# Designing a minibinder for an acylphosphatase-like protein

The target is an acylphosphatase-like domain-containing protein from Methanotrichaceae.

Target sequence: MKRKIEIIGPKVHGVGYRYFLMNQAMFMGVNGFAAQNQLGKNGQQEVWVIIEGSKGPLDAFSTFAQTKRPDDAEVSDVIIKDFEGFVPRMVDFALILTAGQIVKAIPIIQEIKGHTAETAESLREDRLVRMERDIQAIKARLGMP

Starting binder: MKELEKFFSKLNSEQLYRIMRAIVAVLEPGENFSKEELEELIEIYERAKERFRRIAGRDQEEKFRLVEREFEDLLEEYEELSSQ

Predicted complex (target, then binder):
């Protein structure tokens, strides 16, 4: 069984939604999972999720997605549809998220090395420390060294 | 890019293939990626492909050709949409 869930609102990007959803899907025993930010219309943002698994876990996750939010999220609508495409395995999508954090960190590191004195470095170091912590948490869940 | 290469160097060829397949799966139903998000997905795919091509056996060539064709077709579609 496969579903697509569209989460639409004024503020659904930059609030940790993809990690929030993936963690709960993993806990509920959802076998396939991917989530991605999309550009919305009329000042709205969108996060879509595709899931694959048994009806029970998918129903539980769908109810969670309709009723729970990251703290700072502003949601207008949650739309659930049938899905016919390929759904990645949860563990494979988690590797994409980890790789994405590494890609995002590279420009920050290069900027620090290129020009910047200690003041700008300290502000960016807090961000890099949080990114590294997130990467290590994902690696631990996947059993990576 | 050494950190991304280091990350992929810890993966076997089957895991790298699954990353490429998963990128295609994310791109296919998506319509309105920001430029930054699209470029990130492409970068991840290309780095995984580079490592995959170094370590994959001959028995994996057909599935690689299939995923690569799908990826290229999707990129062409995104380029056409952005040109409109």
């Amino acid at each position: 069984m496969k579903r697509k869930i569209e989460i639409i609102g004024p503020k659904v990007h930059g609030v940790g939604y993809r990690y929030f959803l993936m963690n709960q899907a993993m806990f509920m025993g959802v076998n396939g999972f991917a989530a991605q930010n999309q550009l919305g219309k009329n000042g709205q943002q969108e996060v879509w999720v595709i899931i694959e698994g048994s009806k029970g876990p998918l129903d539980a996750f769908s109810t969670f997605a309709q009723t729970k939010r990251p703290d700072d999220a502003e949601v207008s609508d949650v739309i659930i549809k049938d899905f016919e495409g390929f759904v990645p395995r949860m563990v494979d999508f988690a590797l994409i998220l980890t790789a994405g954090q590494i890609v995002k960190a590279i420009p920050i590191i290069q900027e620090i090395k290129g020009h910047t004195a200690e003041t700008a470095e300290s502000l960016r170091e807090d961000r890099l420390v949080r990114m590294e912590r997130d990467i290590q948490a994902i690696k631990a869940r996947l059993g990576m060294p | 890019m050494k950190e991304l290469e280091k990350f992929f160097s810890k993966l076997n060829s089957e895991q790298l293939y699954r990353i490429m397949r998963a990128i295609v799966a994310v791109l296919e139903p998506g319509e309105n990626f920001s430029k930054e998000e699209l470029e990130e997905l492409i970068e991840i795919y290309e780095r995984a492909k580079e490592r995959f091509r170094r370590i994959a056996g001959r028995d994996q060539e057909e599935k690689f050709r299939l995923v690569e064709r799908e990826f290229e077709d999707l990129l062409e579609e995104y380029e056409e949409l952005s040109s409109q």

All structures and binding effects described here are computed, not measured.

## The end of helix 2

Q: Step 1 takes the starting binder as the reference, the design to beat. Its Pro29 rests against the target's Trp48 and Phe83. What does P29A do?

A: It is predicted to strengthen binding greatly and becomes the reference. Ala29 keeps both contacts, adds target Ile50 and makes a backbone hydrogen bond to target Lys4, although hydrogen bonds to target Gln36 and Gln38 are lost elsewhere. Removing proline's ring probably lets the helix end settle against the target's strands.

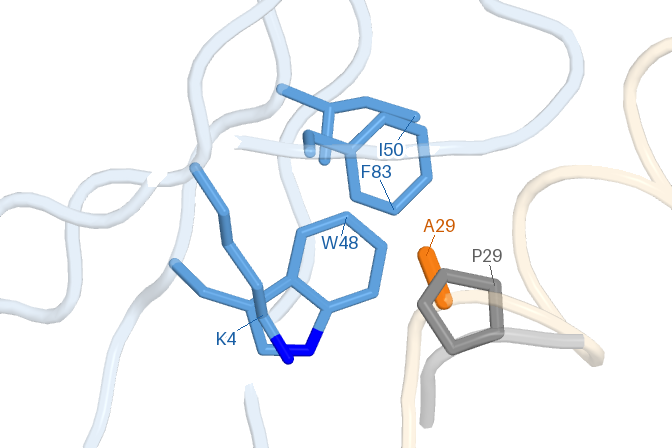
P29A beside target Lys4, Trp48, Ile50 and Phe83, with the old side chain gray, the new one orange and target residues blue. Here and below, any dashes link polar atoms that lie close in one sampled model; some don't hold up in repeat predictions, and the text doesn't count them.

## Helix 3 and the surrounding positions

Q: Step 2 combines L4M, E37L, E40Q and I44E. In the reference, Leu4 touches target Ala99 and Ile102, Glu37 touches Asn37, Glu40 touches Gly100 and Val103, and Ile44 touches Ala99. How does it rank?

A: Worse, and the binder shifts position. Met4 meets target Val103 instead of its old partners, while Glu44 hydrogen-bonds to the backbone of target Gly100. Putting a charge against nonpolar Ala99 may be costly, but no substitution is isolated.

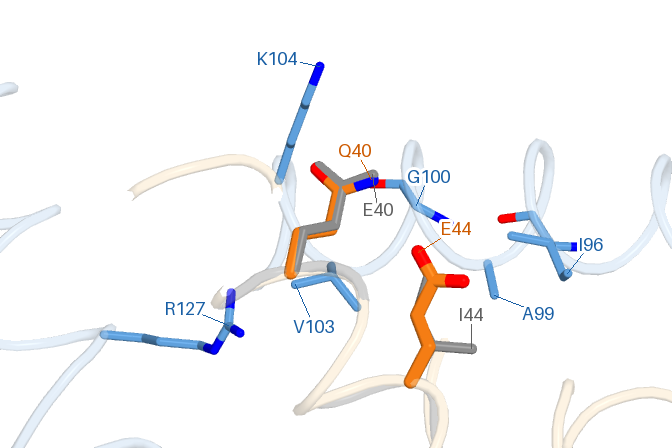
I44E and E40Q near target Ala99, Gly100, Val103 and Lys104, with the old binder overlaid on the new pose.

Q: Binder Glu14 has no lasting contact with the target. What happens with E14D in step 3?

A: The calculation finds it harmless, and the reference stays. Asp14 also makes no lasting contact, so shortening this acid probably matters little.

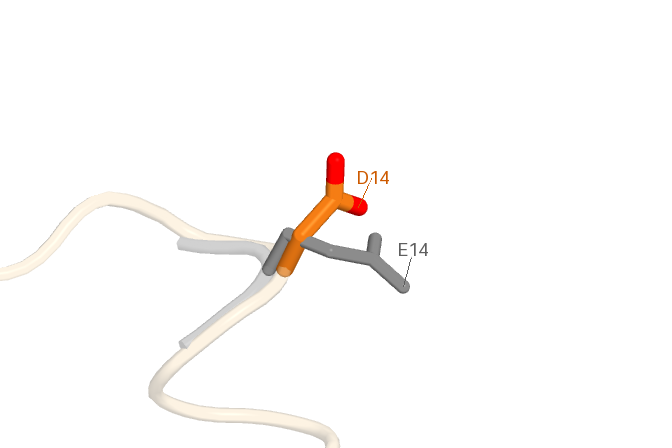
E14D, with no target residue close enough to draw.

Q: Step 4 tries F33M, E37D and E40N. Phe33 lies against target Gln36 and Trp48, Glu37 against Asn37, and Glu40 against Gly100 and Val103. What follows?

A: The rank is about the same, so the reference stands. Met33 keeps only target Gln36, Asp37 grazes Gln36 and Asn37, and Asn40 keeps Val103. The lost contacts appear dispensable in this combination.

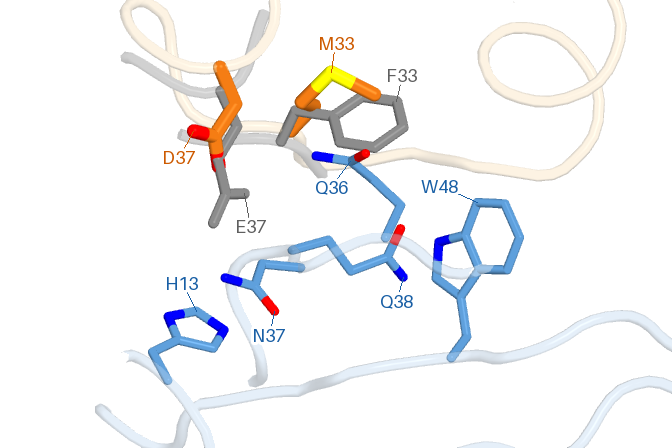
F33M and E37D near target Gln36, Asn37, Gln38 and Trp48.

Q: Step 5 makes M1Q, A25V and S34N. Met1 brushes target Ile106, Ala25 sits against Phe86 and Pro88, and Ser34 touches Leu39. How do the replacements fare?

A: Together they are disfavored by the calculation. Each keeps its partners, binder Glu37 gains polar contacts, and binder Phe33 loses target Trp48. The contacts give no clear explanation, though branched valine may fit poorly where alanine sat.

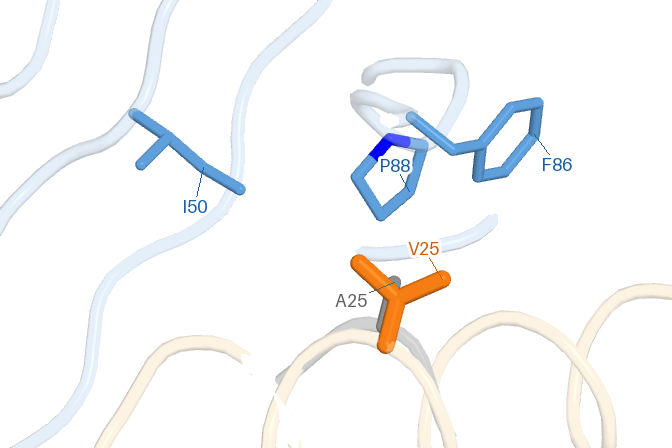
A25V beside target Ile50, Phe86 and Pro88.

Q: Step 6 brings I23R, S34E, E40K and L41V. Ile23 contacts target Ile96, Ser34 contacts Leu39, Glu40 contacts Gly100 and Val103, and Leu41 skims Gln36. What is the effect?

A: Binding is predicted to weaken sharply. Lys40 loses its packing and sits near the like charge of target Lys104, while Arg23 brings a charged group to nonpolar Ile96. Either mismatch could contribute.

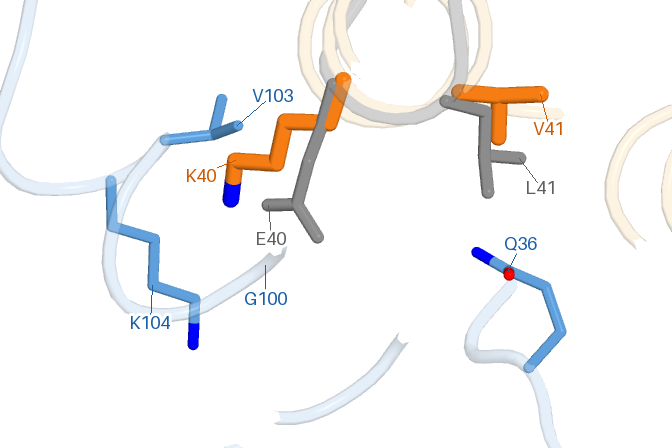
E40K and L41V near target Gln36, Gly100, Val103 and Lys104.

Q: Binder Glu50, in helix 3, makes no persistent target contact. Does E50D matter in step 7?

A: The ranking is essentially unchanged, and the reference is retained. Asp50 keeps the charge and likewise stays clear of the target.

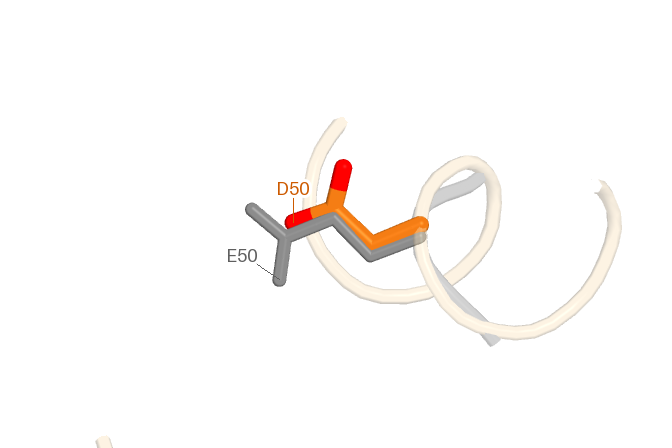
E50D, with no target residue within drawing range.

## Helix 2 and the adjoining loops

Q: Step 8 combines L11F, A22I, E40I and E43T. Leu11 has no regular partner, Ala22 meets target Pro88, Glu40 meets Gly100 and Val103, and Glu43 meets Val103. Where does this design rank?

A: Far worse. Phe11 reaches target Leu95, and Ile22 adds Asp92, Phe93 and Ile96, but the pose moves. Binder Arg18, Ile19 and Ala25 lose their packing against Asp92, Leu95 and Pro88, respectively. Bulk at position 22 may wedge the helix out of place, so new contacts need not mean a better fit.

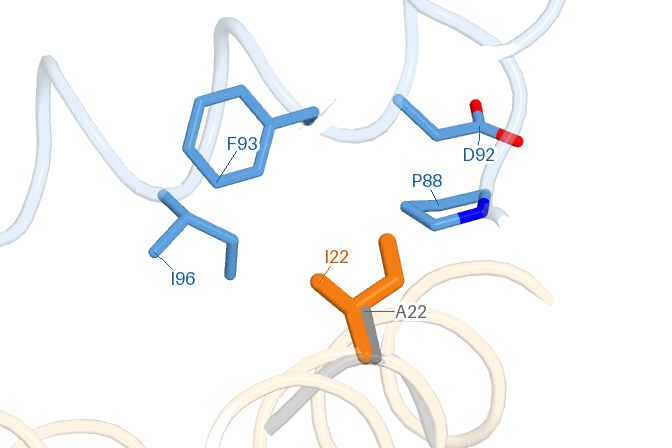
A22I among target Pro88, Asp92, Phe93 and Ile96, with the old binder overlaid on the new pose.

Q: Step 9 tries I19V, F33M and I42V. Ile19 touches target Leu95, Phe33 touches Gln36 and Trp48, and Ile42 has no stable target contact. What does the calculation say?

A: It favors the set, which becomes the reference. Val19 keeps target Leu95, and Met33 keeps only Gln36. Binder Glu37 gains a salt bridge to target Arg18 and a hydrogen bond to Asn37. These may help, but they also appeared in the disfavored step 5, so the cause is uncertain.

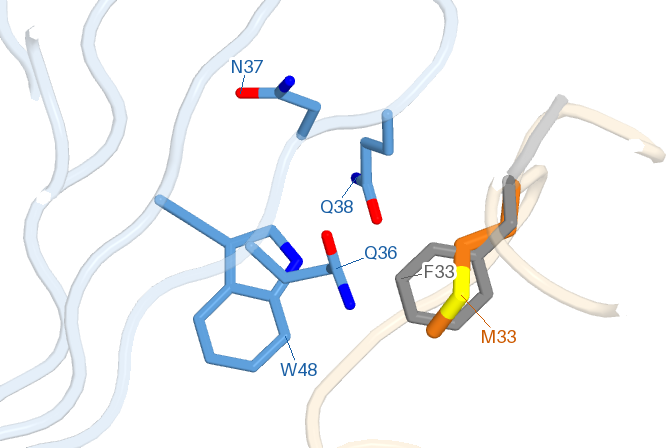
F33M near target Gln36, Asn37, Gln38 and Trp48.

Q: Step 10 makes M1S, A22G, V26I and K35P. Met1 grazes target Ile106, Ala22 touches Pro88, Val26 contacts Gln36, Trp48 and Phe93, and Lys35 has no regular partner. How does it compare?

A: It is predicted to strengthen binding, and all four substitutions enter the reference. Gly22 only brushes the target, while Ile26 extends to Ile96. Binder Phe8, Leu11 and Glu40 gain packing against Ala99, Leu95 and Lys104, respectively, although Glu37 loses its recent gains. Less bulk at 22 and slightly more at 26 may seat the helix better.

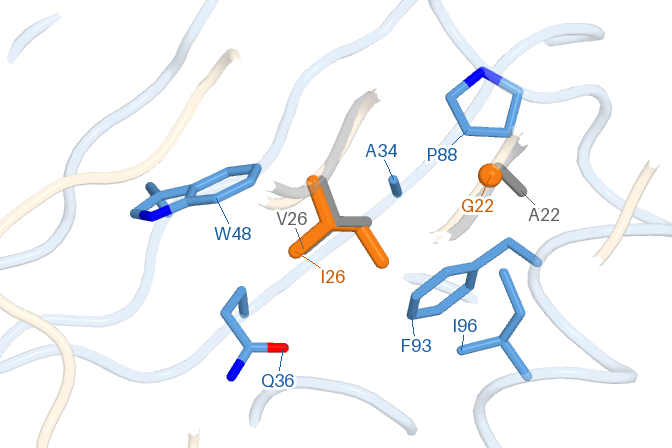
V26I and A22G near target Gln36, Trp48, Pro88, Phe93 and Ile96.

Q: Binder Ile23 leans on target Ile96. What does I23L do in step 11?

A: It is predicted to be harmless and is not carried forward. Leu23 keeps the contact, suggesting that either nonpolar shape serves. Elsewhere, binder Glu31 nears the like charge of target Glu6, and binder Asn32 loses a hydrogen bond to Leu39.

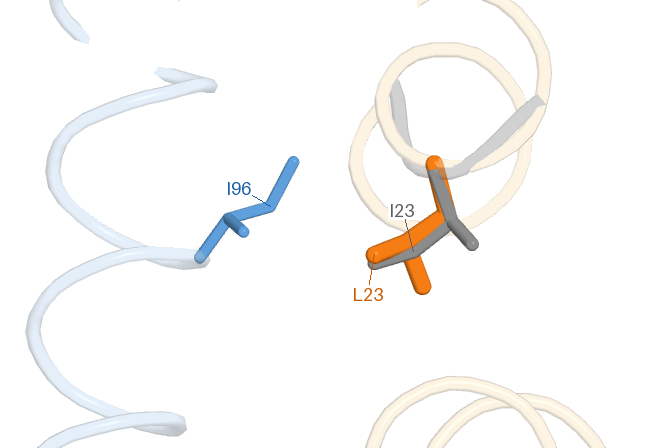
I23L beside target Ile96.

Q: Step 12 combines V19L, R21G, A25V and E31M. Val19 touches target Leu95 and Ile96, Arg21 touches Phe86, Ala25 touches Phe86 and Pro88, and Glu31 has a backbone hydrogen bond to Gln38. What results?

A: The calculation strongly disfavors it. Leu19 keeps its partners and Val25 adds target Val87, but Gly21 loses Phe86 and Met31 loses the hydrogen bond. Binder Ala29 also loses target Lys4 and Ile50. Valine may lift the helix end, and glycine at 21 may loosen the helix.

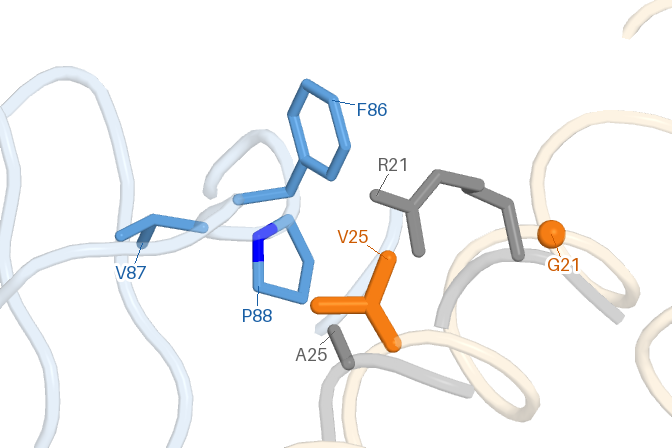
A25V and R21G beside target Phe86, Val87 and Pro88.

Q: Step 13 tries G22L, A25F, I26F and G30V. Gly22 skims target Pro88 and Ile96, Ala25 contacts Phe86 and Pro88, Ile26 contacts Gln36, Trp48, Phe93 and Ile96, and Gly30 skims Gln38 and Trp48. What do larger side chains do here?

A: They are predicted to weaken binding. All reach new partners, with Phe25 meeting target Trp48 and Ile50. However, Phe26 loses Ile96, binder Arg21 loses Phe86, and binder Ala29 loses its hydrogen bond to Lys4. This face of the helix is probably overfilled.

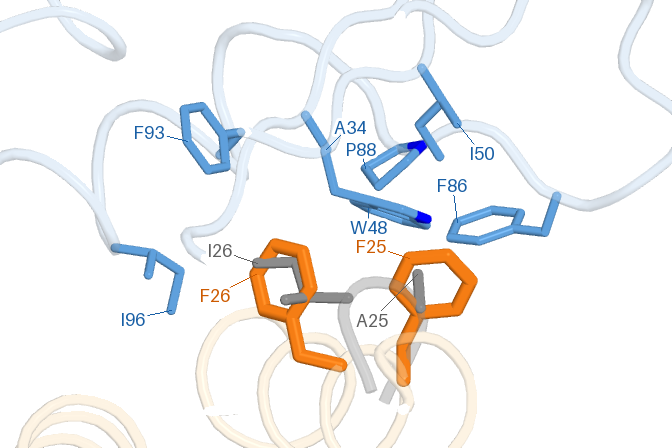
I26F and A25F among target Trp48, Ile50, Phe86, Pro88 and Phe93.

Q: Step 14 makes G22V, N32F and M33H. Gly22 lightly touches target Pro88 and Ile96, Asn32 lies against Leu39 and hydrogen-bonds to its backbone, and Met33 touches Gln36. How does this rank?

A: It ranks worse. Val22 contacts target Pro88, Asp92, Phe93 and Ile96, while binder Ile26 loses Ile96 and binder Glu40 loses its salt bridge to Lys104. Phe32 retains only the backbone pairing with Leu39, and His33 makes only glancing contacts. Crowding at 22 and loss of asparagine's polar group are both plausible causes.

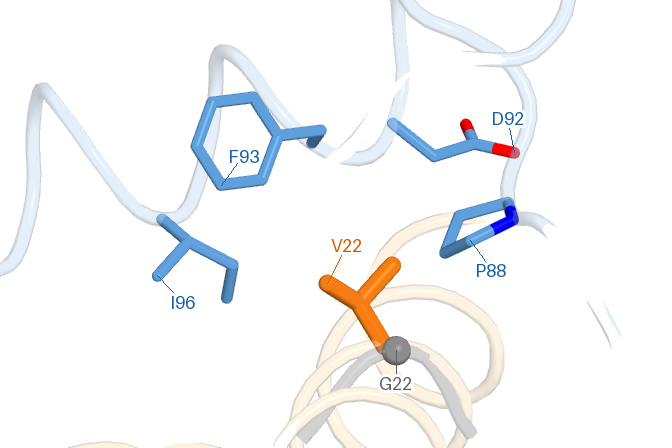
G22V among target Pro88, Asp92, Phe93 and Ile96.

## Helix 1 and positions across the interface

Q: Step 15 brings L4F, A25L, I26V and E37P. Leu4 touches target Ala99 and Ile102, Ala25 touches Phe86 and Pro88, Ile26 spans Gln36, Trp48, Phe93 and Ile96, and Glu37 hydrogen-bonds to Gln36. What is the effect?

A: The combination is predicted to be harmful. Phe4 trades target Ala99 for Val103, Val26 loses Ile96, and Pro37 loses the hydrogen bond. Leu25 gains no partner, and binder Arg21 loses Phe86, again suggesting limited room at 25.

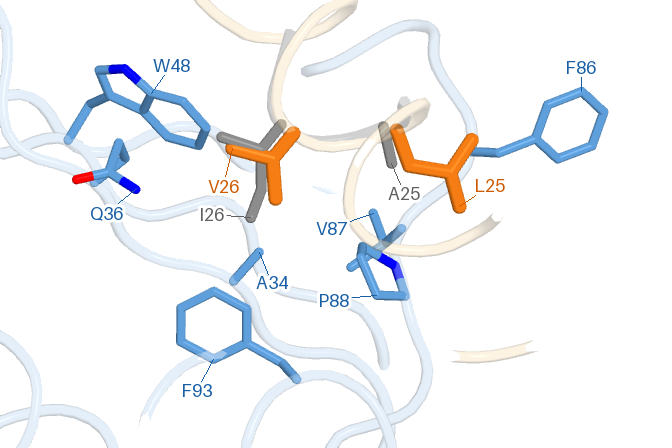
I26V and A25L near target Gln36, Trp48, Phe86, Pro88 and Phe93.

Q: Step 16 combines F7L, F8M, A25V and E43R. Phe7 covers target Leu95, Thr98, Ala99, Ile102 and Met144, Phe8 touches Ala99, Ala25 touches Phe86 and Pro88, and Glu43 touches Val103. How does it fare?

A: The calculation disfavors it. Leu7 keeps only target Ala99 and Ile102, and Met8 has no lasting contact, while Val25 and Arg43 keep their partners. The aromatic rings probably cover the target helix better, though Val25 may share responsibility.

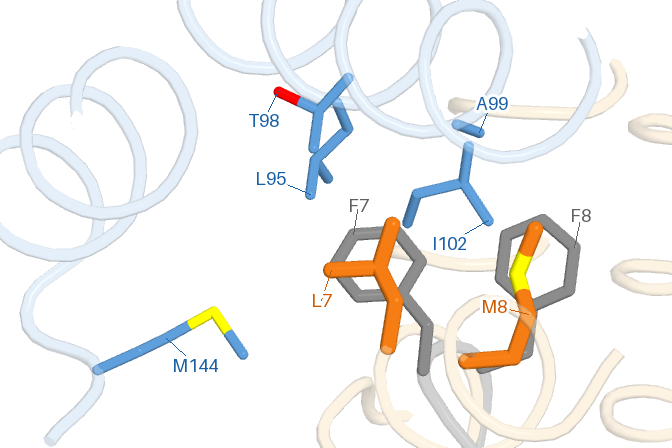
F7L and F8M near target Leu95, Thr98, Ala99, Ile102 and Met144.

## What the target wants

The best design comes from step 10 and ranks far better than the start, with a confidently predicted interface. It carries M1S, I19V, A22G, V26I, P29A, F33M, K35P and I42V.

Final binder: SKELEKFFSKLNSEQLYRVMRGIVAILEAGENMSPEELEELVEIYERAKERFRRIAGRDQEEKFRLVEREFEDLLEEYEELSSQ

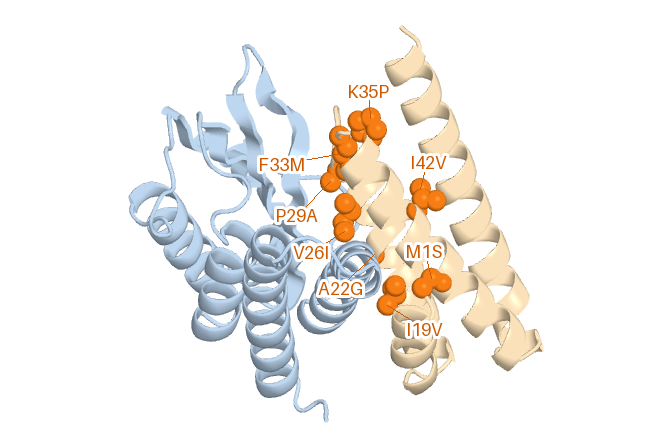
The final complex, with the target pale blue, the binder pale orange and side chains that differ from the start as orange spheres.

The predictions favor a closely seated helix 2. Ala29, against target Trp48, Ile50 and Phe83, is the only improvement traced to a single substitution. Grouped substitutions suggest glycine or alanine at 22, alanine at 25, and isoleucine at 26 to reach from target Trp48 to Ile96.

Along the target helix from Leu95 to Ile102, they favor nonpolar side chains: Leu4, Phe7, Phe8, Val19, Ile44, and isoleucine or leucine at 23. At the polar edges, the favored design has Glu31 and Asn32 bonding to target Gln38 and Leu39, Arg18 pairing with Asp92, and Glu40 pairing with Lys104, though asparagine at 40 appears tolerated.

The calculations argue against proline at 29 and, less directly, against anything larger than alanine at 22 or 25, charges at 23 or 44, and a positive side chain facing target Lys104.